The target is a glutaredoxin family protein from Gammaproteobacteria.

Target sequence: MKALQLMVREGCHLCDEFEDLLEHHPLGSQFELERVVINNRADLEALYGTKVPVLLGESSEICHYFIDQKALKEYLLSA

Starting antibody Fv, numbered sequentially along each chain: VH: EVQLVESGGGLVQPGGSLRLSCAASEFIFDDDFMSWVRQAPGKGLEWVSVIRDSDDKNYADSVKGRFTISRDSSKNTLYLQMNSLRAEDTAVYYCARVQGAPGFDYWGQGTLVTVSS VL: DIQMTQPPSPLFASVGDRVTITCRASQSIWILLAWYQQKPGKAPKLLIYKASTLQSGVPSRFSGSGSETEFTLTISSLQPDDFATYYCQQLDSGSFTFGQGTKVEIK

Every structure and binding outcome here is a computer prediction, not a measurement.

## Trial 1: VL position 30

What does VL p.Trp30Tyr do in CDR-L1?

Result: A large predicted gain. Trp30 packs against the target's Leu21, His24, His25, Pro26 and Gln69. Tyrosine keeps most of that packing and adds hydrogen bonds to the backbone of Leu21, His24 and His25, probably because its ring holds a hydroxyl within reach. VL Ile31 also meets Leu21, while VH Asp31 and VL Asp92 lose some packing. This becomes the working design.

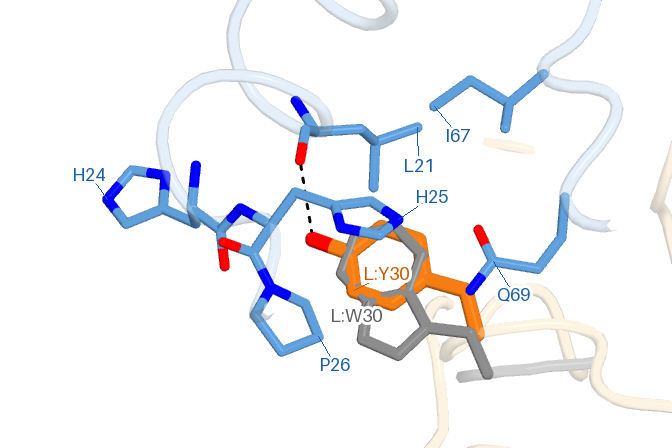
VL p.Trp30Tyr near target Leu21, His24, His25 and Pro26, with the old side chain gray, the new one orange and the target's residues blue. In every panel, a dashed line is a polar contact in that particular model; the discussion ignores those that don't recur across predictions.

## Trial 2: VL position 50

How does VL p.Lys50Val fare in CDR-L2?

Result: It scores below the working design. Lys50 forms a salt bridge with the target's Asp20 and rests against Leu21. Short, uncharged valine only grazes Leu21, and VH Arg52 and Ala101 lose contacts too. This acidic helix seems to suit a long, positive side chain, so Lys50 stays.

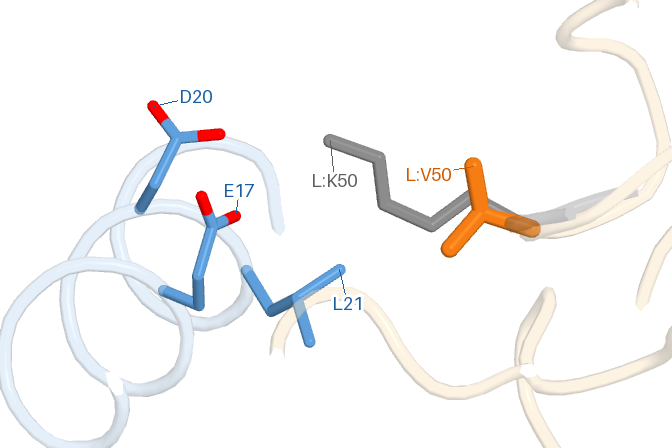
VL p.Lys50Val beside target Glu17, Asp20 and Leu21.

## Trial 3: VL position 30

What happens with VL p.Tyr30Asn?

Result: The complex is predicted to be strongly destabilized. Tyrosine's packing and backbone hydrogen bonds vanish, the binder shifts, and asparagine merely brushes the target's Ile62. Since tryptophan also does less well than tyrosine, the site appears to want both a ring and a well-placed polar tip. Tyr30 remains.

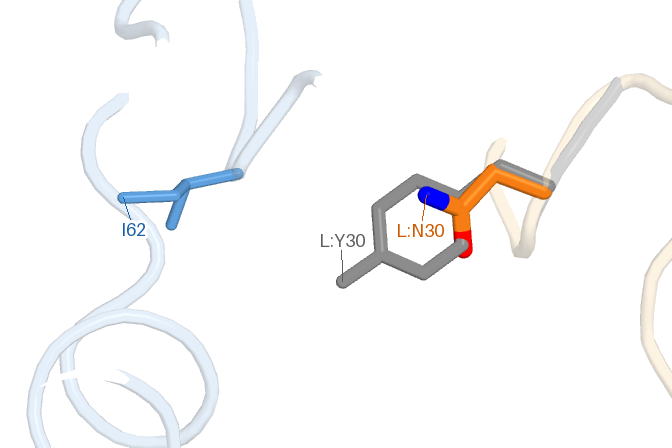
VL p.Tyr30Asn with target Ile62, the old binder overlaid on the new pose.

## Trial 4: VH position 52

What is the effect of VH p.Arg52Ser in CDR-H2?

Result: The change is predicted to stabilize the complex. Arg52 hydrogen-bonds to the backbone of the target's Thr50 and Val52 and lies against Tyr65. Serine keeps the Tyr65 packing and hydrogen-bonds to that residue instead. VH Ser54 takes over the bond to Thr50, and VH Pro102 meets Phe66. The smaller side chain may let the loop settle closer. Ser52 joins the working design.

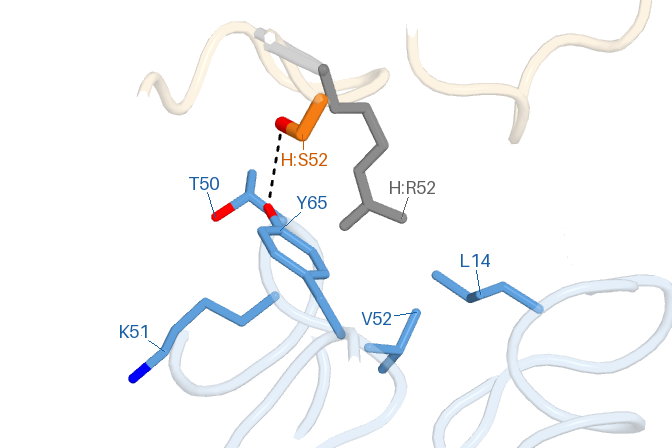
VH p.Arg52Ser among target Thr50, Val52 and Tyr65.

## Trial 5: VL position 32

What follows from VL p.Leu32Phe in CDR-L1?

Result: A large predicted loss. Leu32 sits against the target's hydrophobic Leu21 and Ile67. With phenylalanine, the model cannot place the binder reliably, so there are no new contacts to interpret. A rigid ring may be too bulky here. Leu32 is kept.

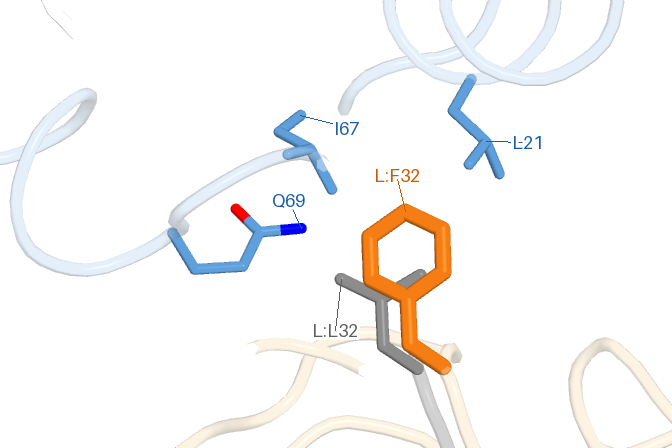
VL p.Leu32Phe with target Leu21, Ile67 and Gln69.

## Trial 6: VL position 93

How does CDR-L3 respond to VL p.Ser93Arg?

Result: The variant scores far below the working design. Ser93 makes a backbone-to-backbone hydrogen bond with the target's Ile67 and nestles against Asp68. Arginine might seem a natural partner for that aspartate, but no dependable binding arrangement emerges, leaving the cause uncertain. Serine stays.

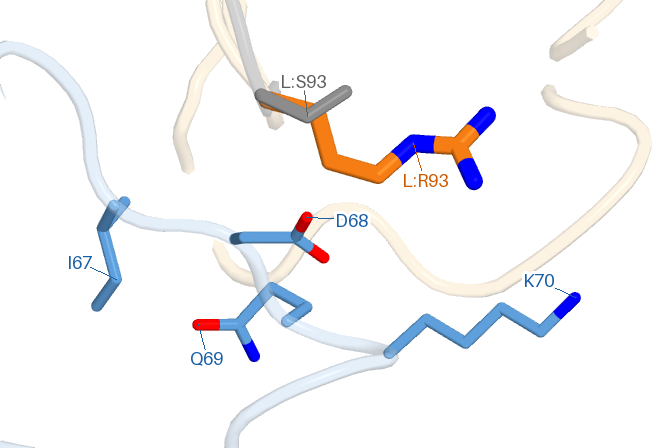
VL p.Ser93Arg near target Ile67, Asp68 and Lys70.

## Trial 7: VH position 102

What does VH p.Pro102Arg do in CDR-H3?

Result: A predicted gain. Proline's packing on the target's Phe66 gives way to a salt bridge between arginine and Glu17. VL Glu68, in the framework, also pairs with the target's Lys73, while VH Ala101 loses contact with Glu17 and VL Tyr30 with Ile67. Bringing positive charge to the acidic helix plausibly helps. Arg102 is carried forward.

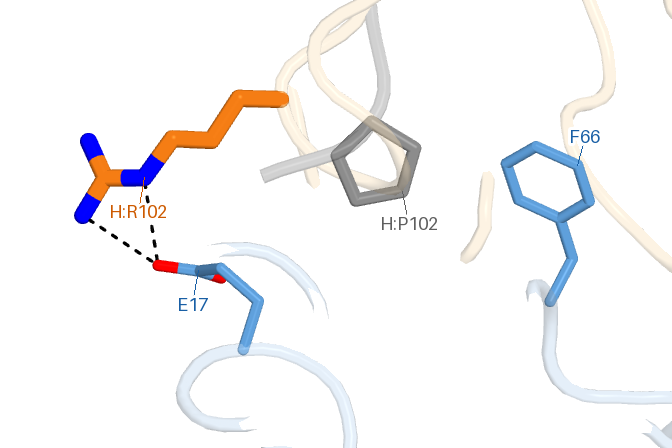
VH p.Pro102Arg with target Glu17 and Phe66.

## Trial 8: VH position 102

How does VH p.Arg102Lys compare?

Result: It scores about level with the working design. Lysine lies against the target's Glu17 without forming arginine's salt bridge, and VL Lys50 loses its packing on Leu21. That particular bridge therefore seems dispensable, and a long, positive side chain nearby may be enough. The working design keeps Arg102.

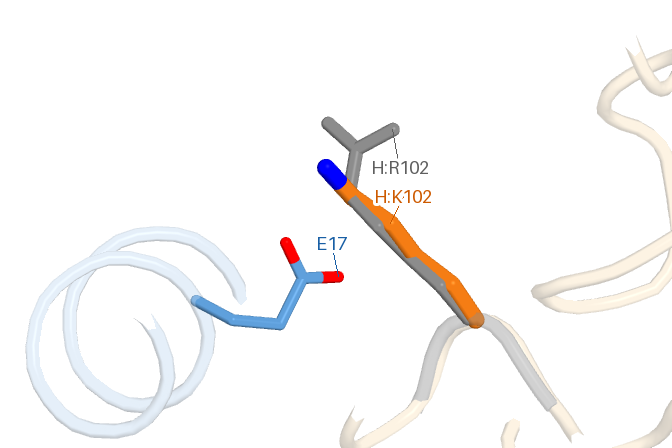
VH p.Arg102Lys beside target Glu17.

## Trial 9: VL position 93

What does VL p.Ser93Arg do now that VH Arg102 is present?

Result: A predicted loss. This time the binder can be placed, and arginine retains serine's backbone bond to the target's Ile67 and its packing on Asp68, but forms no salt bridge. VH Val98 gains contact with Phe66 as VL Lys50 loses Leu21. These shifts do not clearly explain the drop. Ser93 is retained.

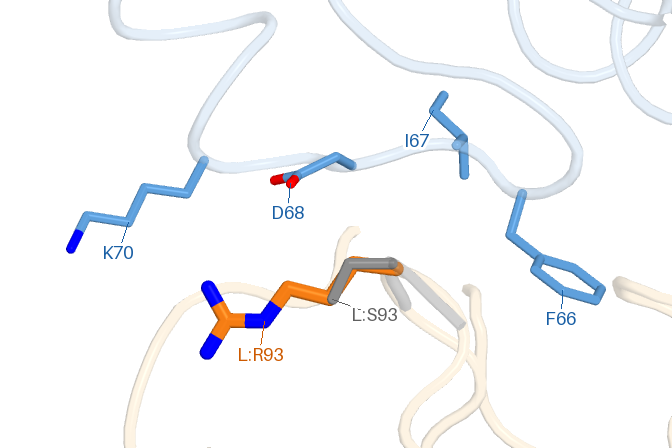
VL p.Ser93Arg alongside target Phe66, Ile67 and Asp68.

## Trial 10: VL position 94

What comes of VL p.Gly94Ala in CDR-L3?

Result: The change is predicted to destabilize the complex. Glycine hardly reaches the target's Phe66, whereas alanine packs against it, and VL Asp92 gains contact with Gln69. However, neighboring VL Ser93 loses both its backbone bond to Ile67 and its contact with Asp68. The added methyl probably nudges the loop out of position, so Gly94 stays.

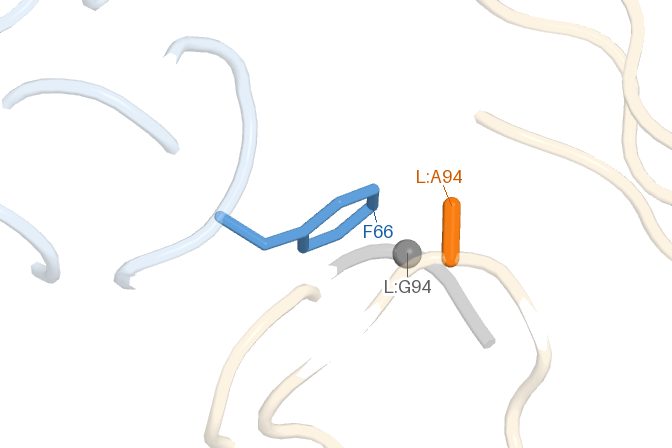
VL p.Gly94Ala next to target Phe66.

## Trial 11: VL position 93

What about VL p.Ser93Lys?

Result: Lysine scores below serine. It preserves the backbone bond to the target's Ile67 and the packing on Asp68, and VL Asp92 picks up Gln69, so the contacts offer no obvious cause. Like arginine, it forms no salt bridge with Asp68, suggesting that length and positive charge earn nothing here. Serine remains.

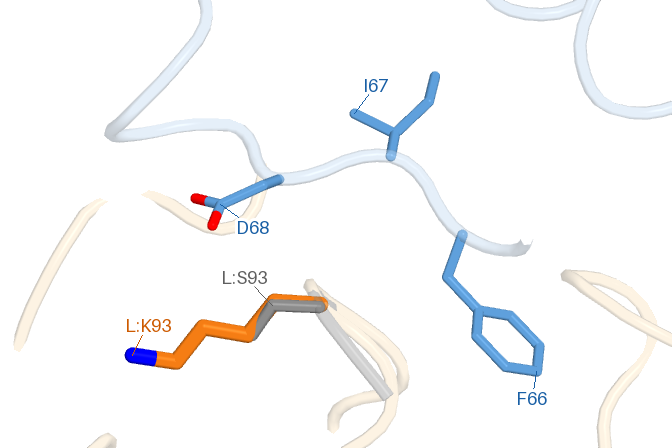
VL p.Ser93Lys near target Phe66, Ile67 and Asp68.

## Trial 12: VH position 33

How does VH p.Phe33Tyr play out in CDR-H1?

Result: A large predicted loss. Both rings pack against the target's Leu14, Tyr65 and Phe66. With tyrosine, VH Ser52 loses its hydrogen bond to Tyr65, although VL Ser28 gains one to Gln69. The hydroxyl may be costly to bury in this hydrophobic patch, where it finds no hydrogen-bond partner on the target. Phe33 is kept.

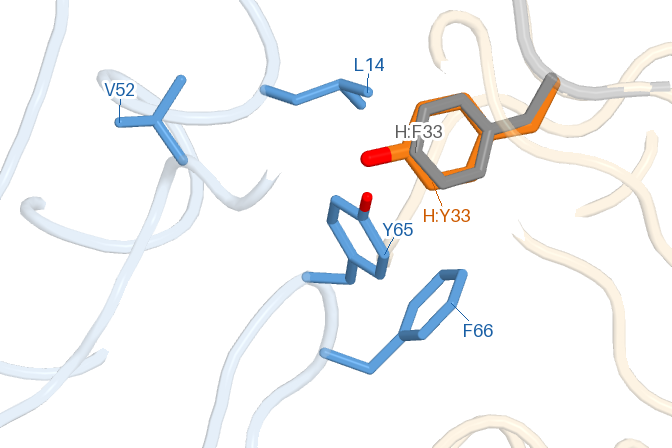
VH p.Phe33Tyr among target Leu14, Val52, Tyr65 and Phe66.

## Trial 13: VL position 32

What happens with VL p.Leu32Met?

Result: Predicted binding is essentially unchanged. Methionine covers the target's Leu21 and Ile67 as leucine does, while VH Val98 adds contact with Phe66 and VL Tyr30 with Ile67. A flexible hydrophobic chain apparently fits where phenylalanine's ring does not. The working design keeps leucine.

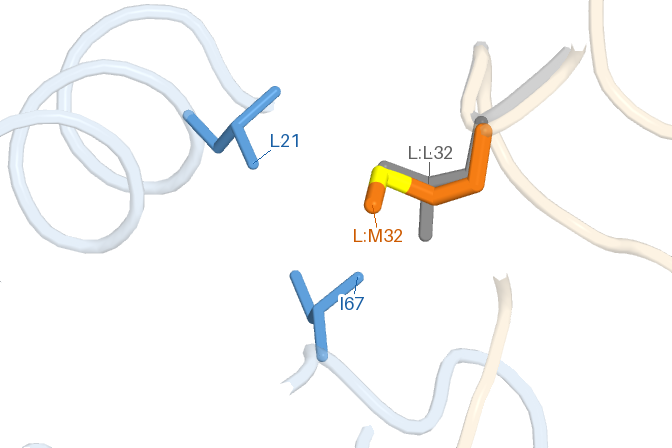
VL p.Leu32Met against target Leu21 and Ile67.

## Trial 14: VL position 95

What is the effect of VL p.Ser95Thr in CDR-L3?

Result: The two designs score about the same. Neither residue makes lasting contact with the target, which probably explains why an extra methyl matters so little. Ser95 stays.

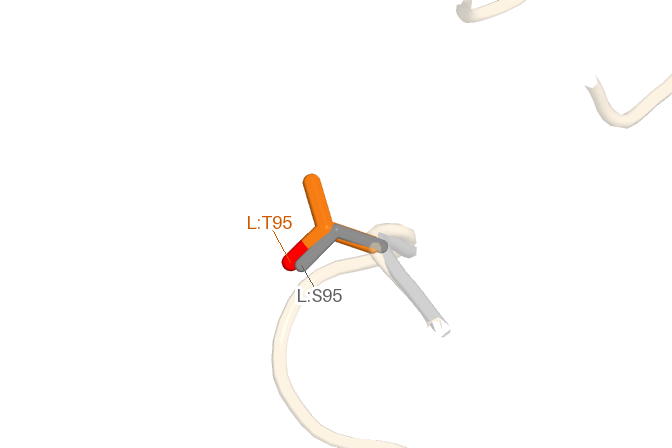
VL p.Ser95Thr, with no target residue close enough to draw.

## Trial 15: VL position 92

How does VL p.Asp92His fare in CDR-L3?

Result: It scores below the working design. Asp92 packs against the target's Asp68, despite their shared negative charge, and hydrogen-bonds to the backbone of Gln69. Histidine keeps both contacts and removes the like-charge pairing, and VL Tyr30 gains contact with Ile67. The contacts leave this predicted loss unexplained, and Asp92 remains.

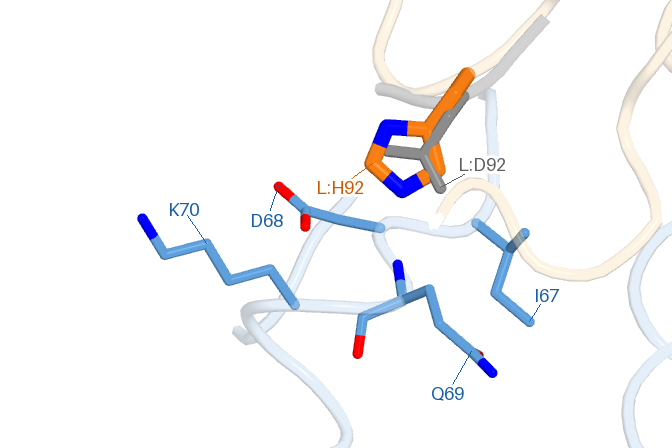
VL p.Asp92His near target Ile67, Asp68, Gln69 and Lys70.

## The final design

The best design combines VH p.Arg52Ser/p.Pro102Arg with VL p.Trp30Tyr. It scores far above the starting design, and its interface is modelled with confidence.

Final sequence: VH: EVQLVESGGGLVQPGGSLRLSCAASEFIFDDDFMSWVRQAPGKGLEWVSVISDSDDKNYADSVKGRFTISRDSSKNTLYLQMNSLRAEDTAVYYCARVQGARGFDYWGQGTLVTVSS VL: DIQMTQPPSPLFASVGDRVTITCRASQSIYILLAWYQQKPGKAPKLLIYKASTLQSGVPSRFSGSGSETEFTLTISSLQPDDFATYYCQQLDSGSFTFGQGTKVEIK

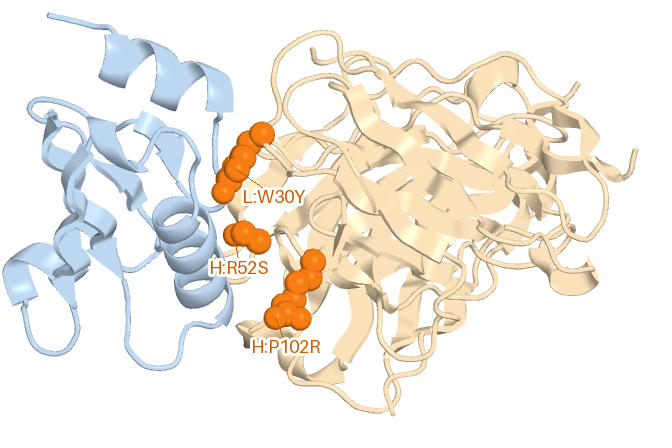
The final complex, with the target pale blue, the binder pale orange and the side chains that differ from the start as orange spheres.

## What this target wants

The predictions favor tyrosine at VL 30, where it packs around the target's Leu21, His25 and Pro26 and hydrogen-bonds to the backbone. The hydrophobic patches suit plain nonpolar partners: phenylalanine at VH 33 against Leu14, Tyr65 and Phe66, and leucine or methionine at VL 32 against Leu21 and Ile67. VL Phe96 also packs on Phe66, though it is never varied.

Near the target's acidic Glu17 and Asp20, long positive side chains are favored: lysine at VL 50, which pairs with Glu17 in the final model, and arginine or lysine at VH 102. Small serine suits VH 52, where it joins VH Asp56 in hydrogen-bonding to Tyr65. Along the target's loop and helix from Phe66 to Gln69, the predictions prefer VL Asp92, Ser93 and Gly94 as they are, while VL 95 tolerates threonine.

The changes to avoid, by these predictions, are a hydroxyl on the VH 33 ring, asparagine at VL 30, phenylalanine at VL 32, valine at VL 50 and alanine at VL 94. Charge matching alone is a poor guide near the target's Asp68, where both a positive residue at VL 93 and histidine at VL 92 bring predicted losses.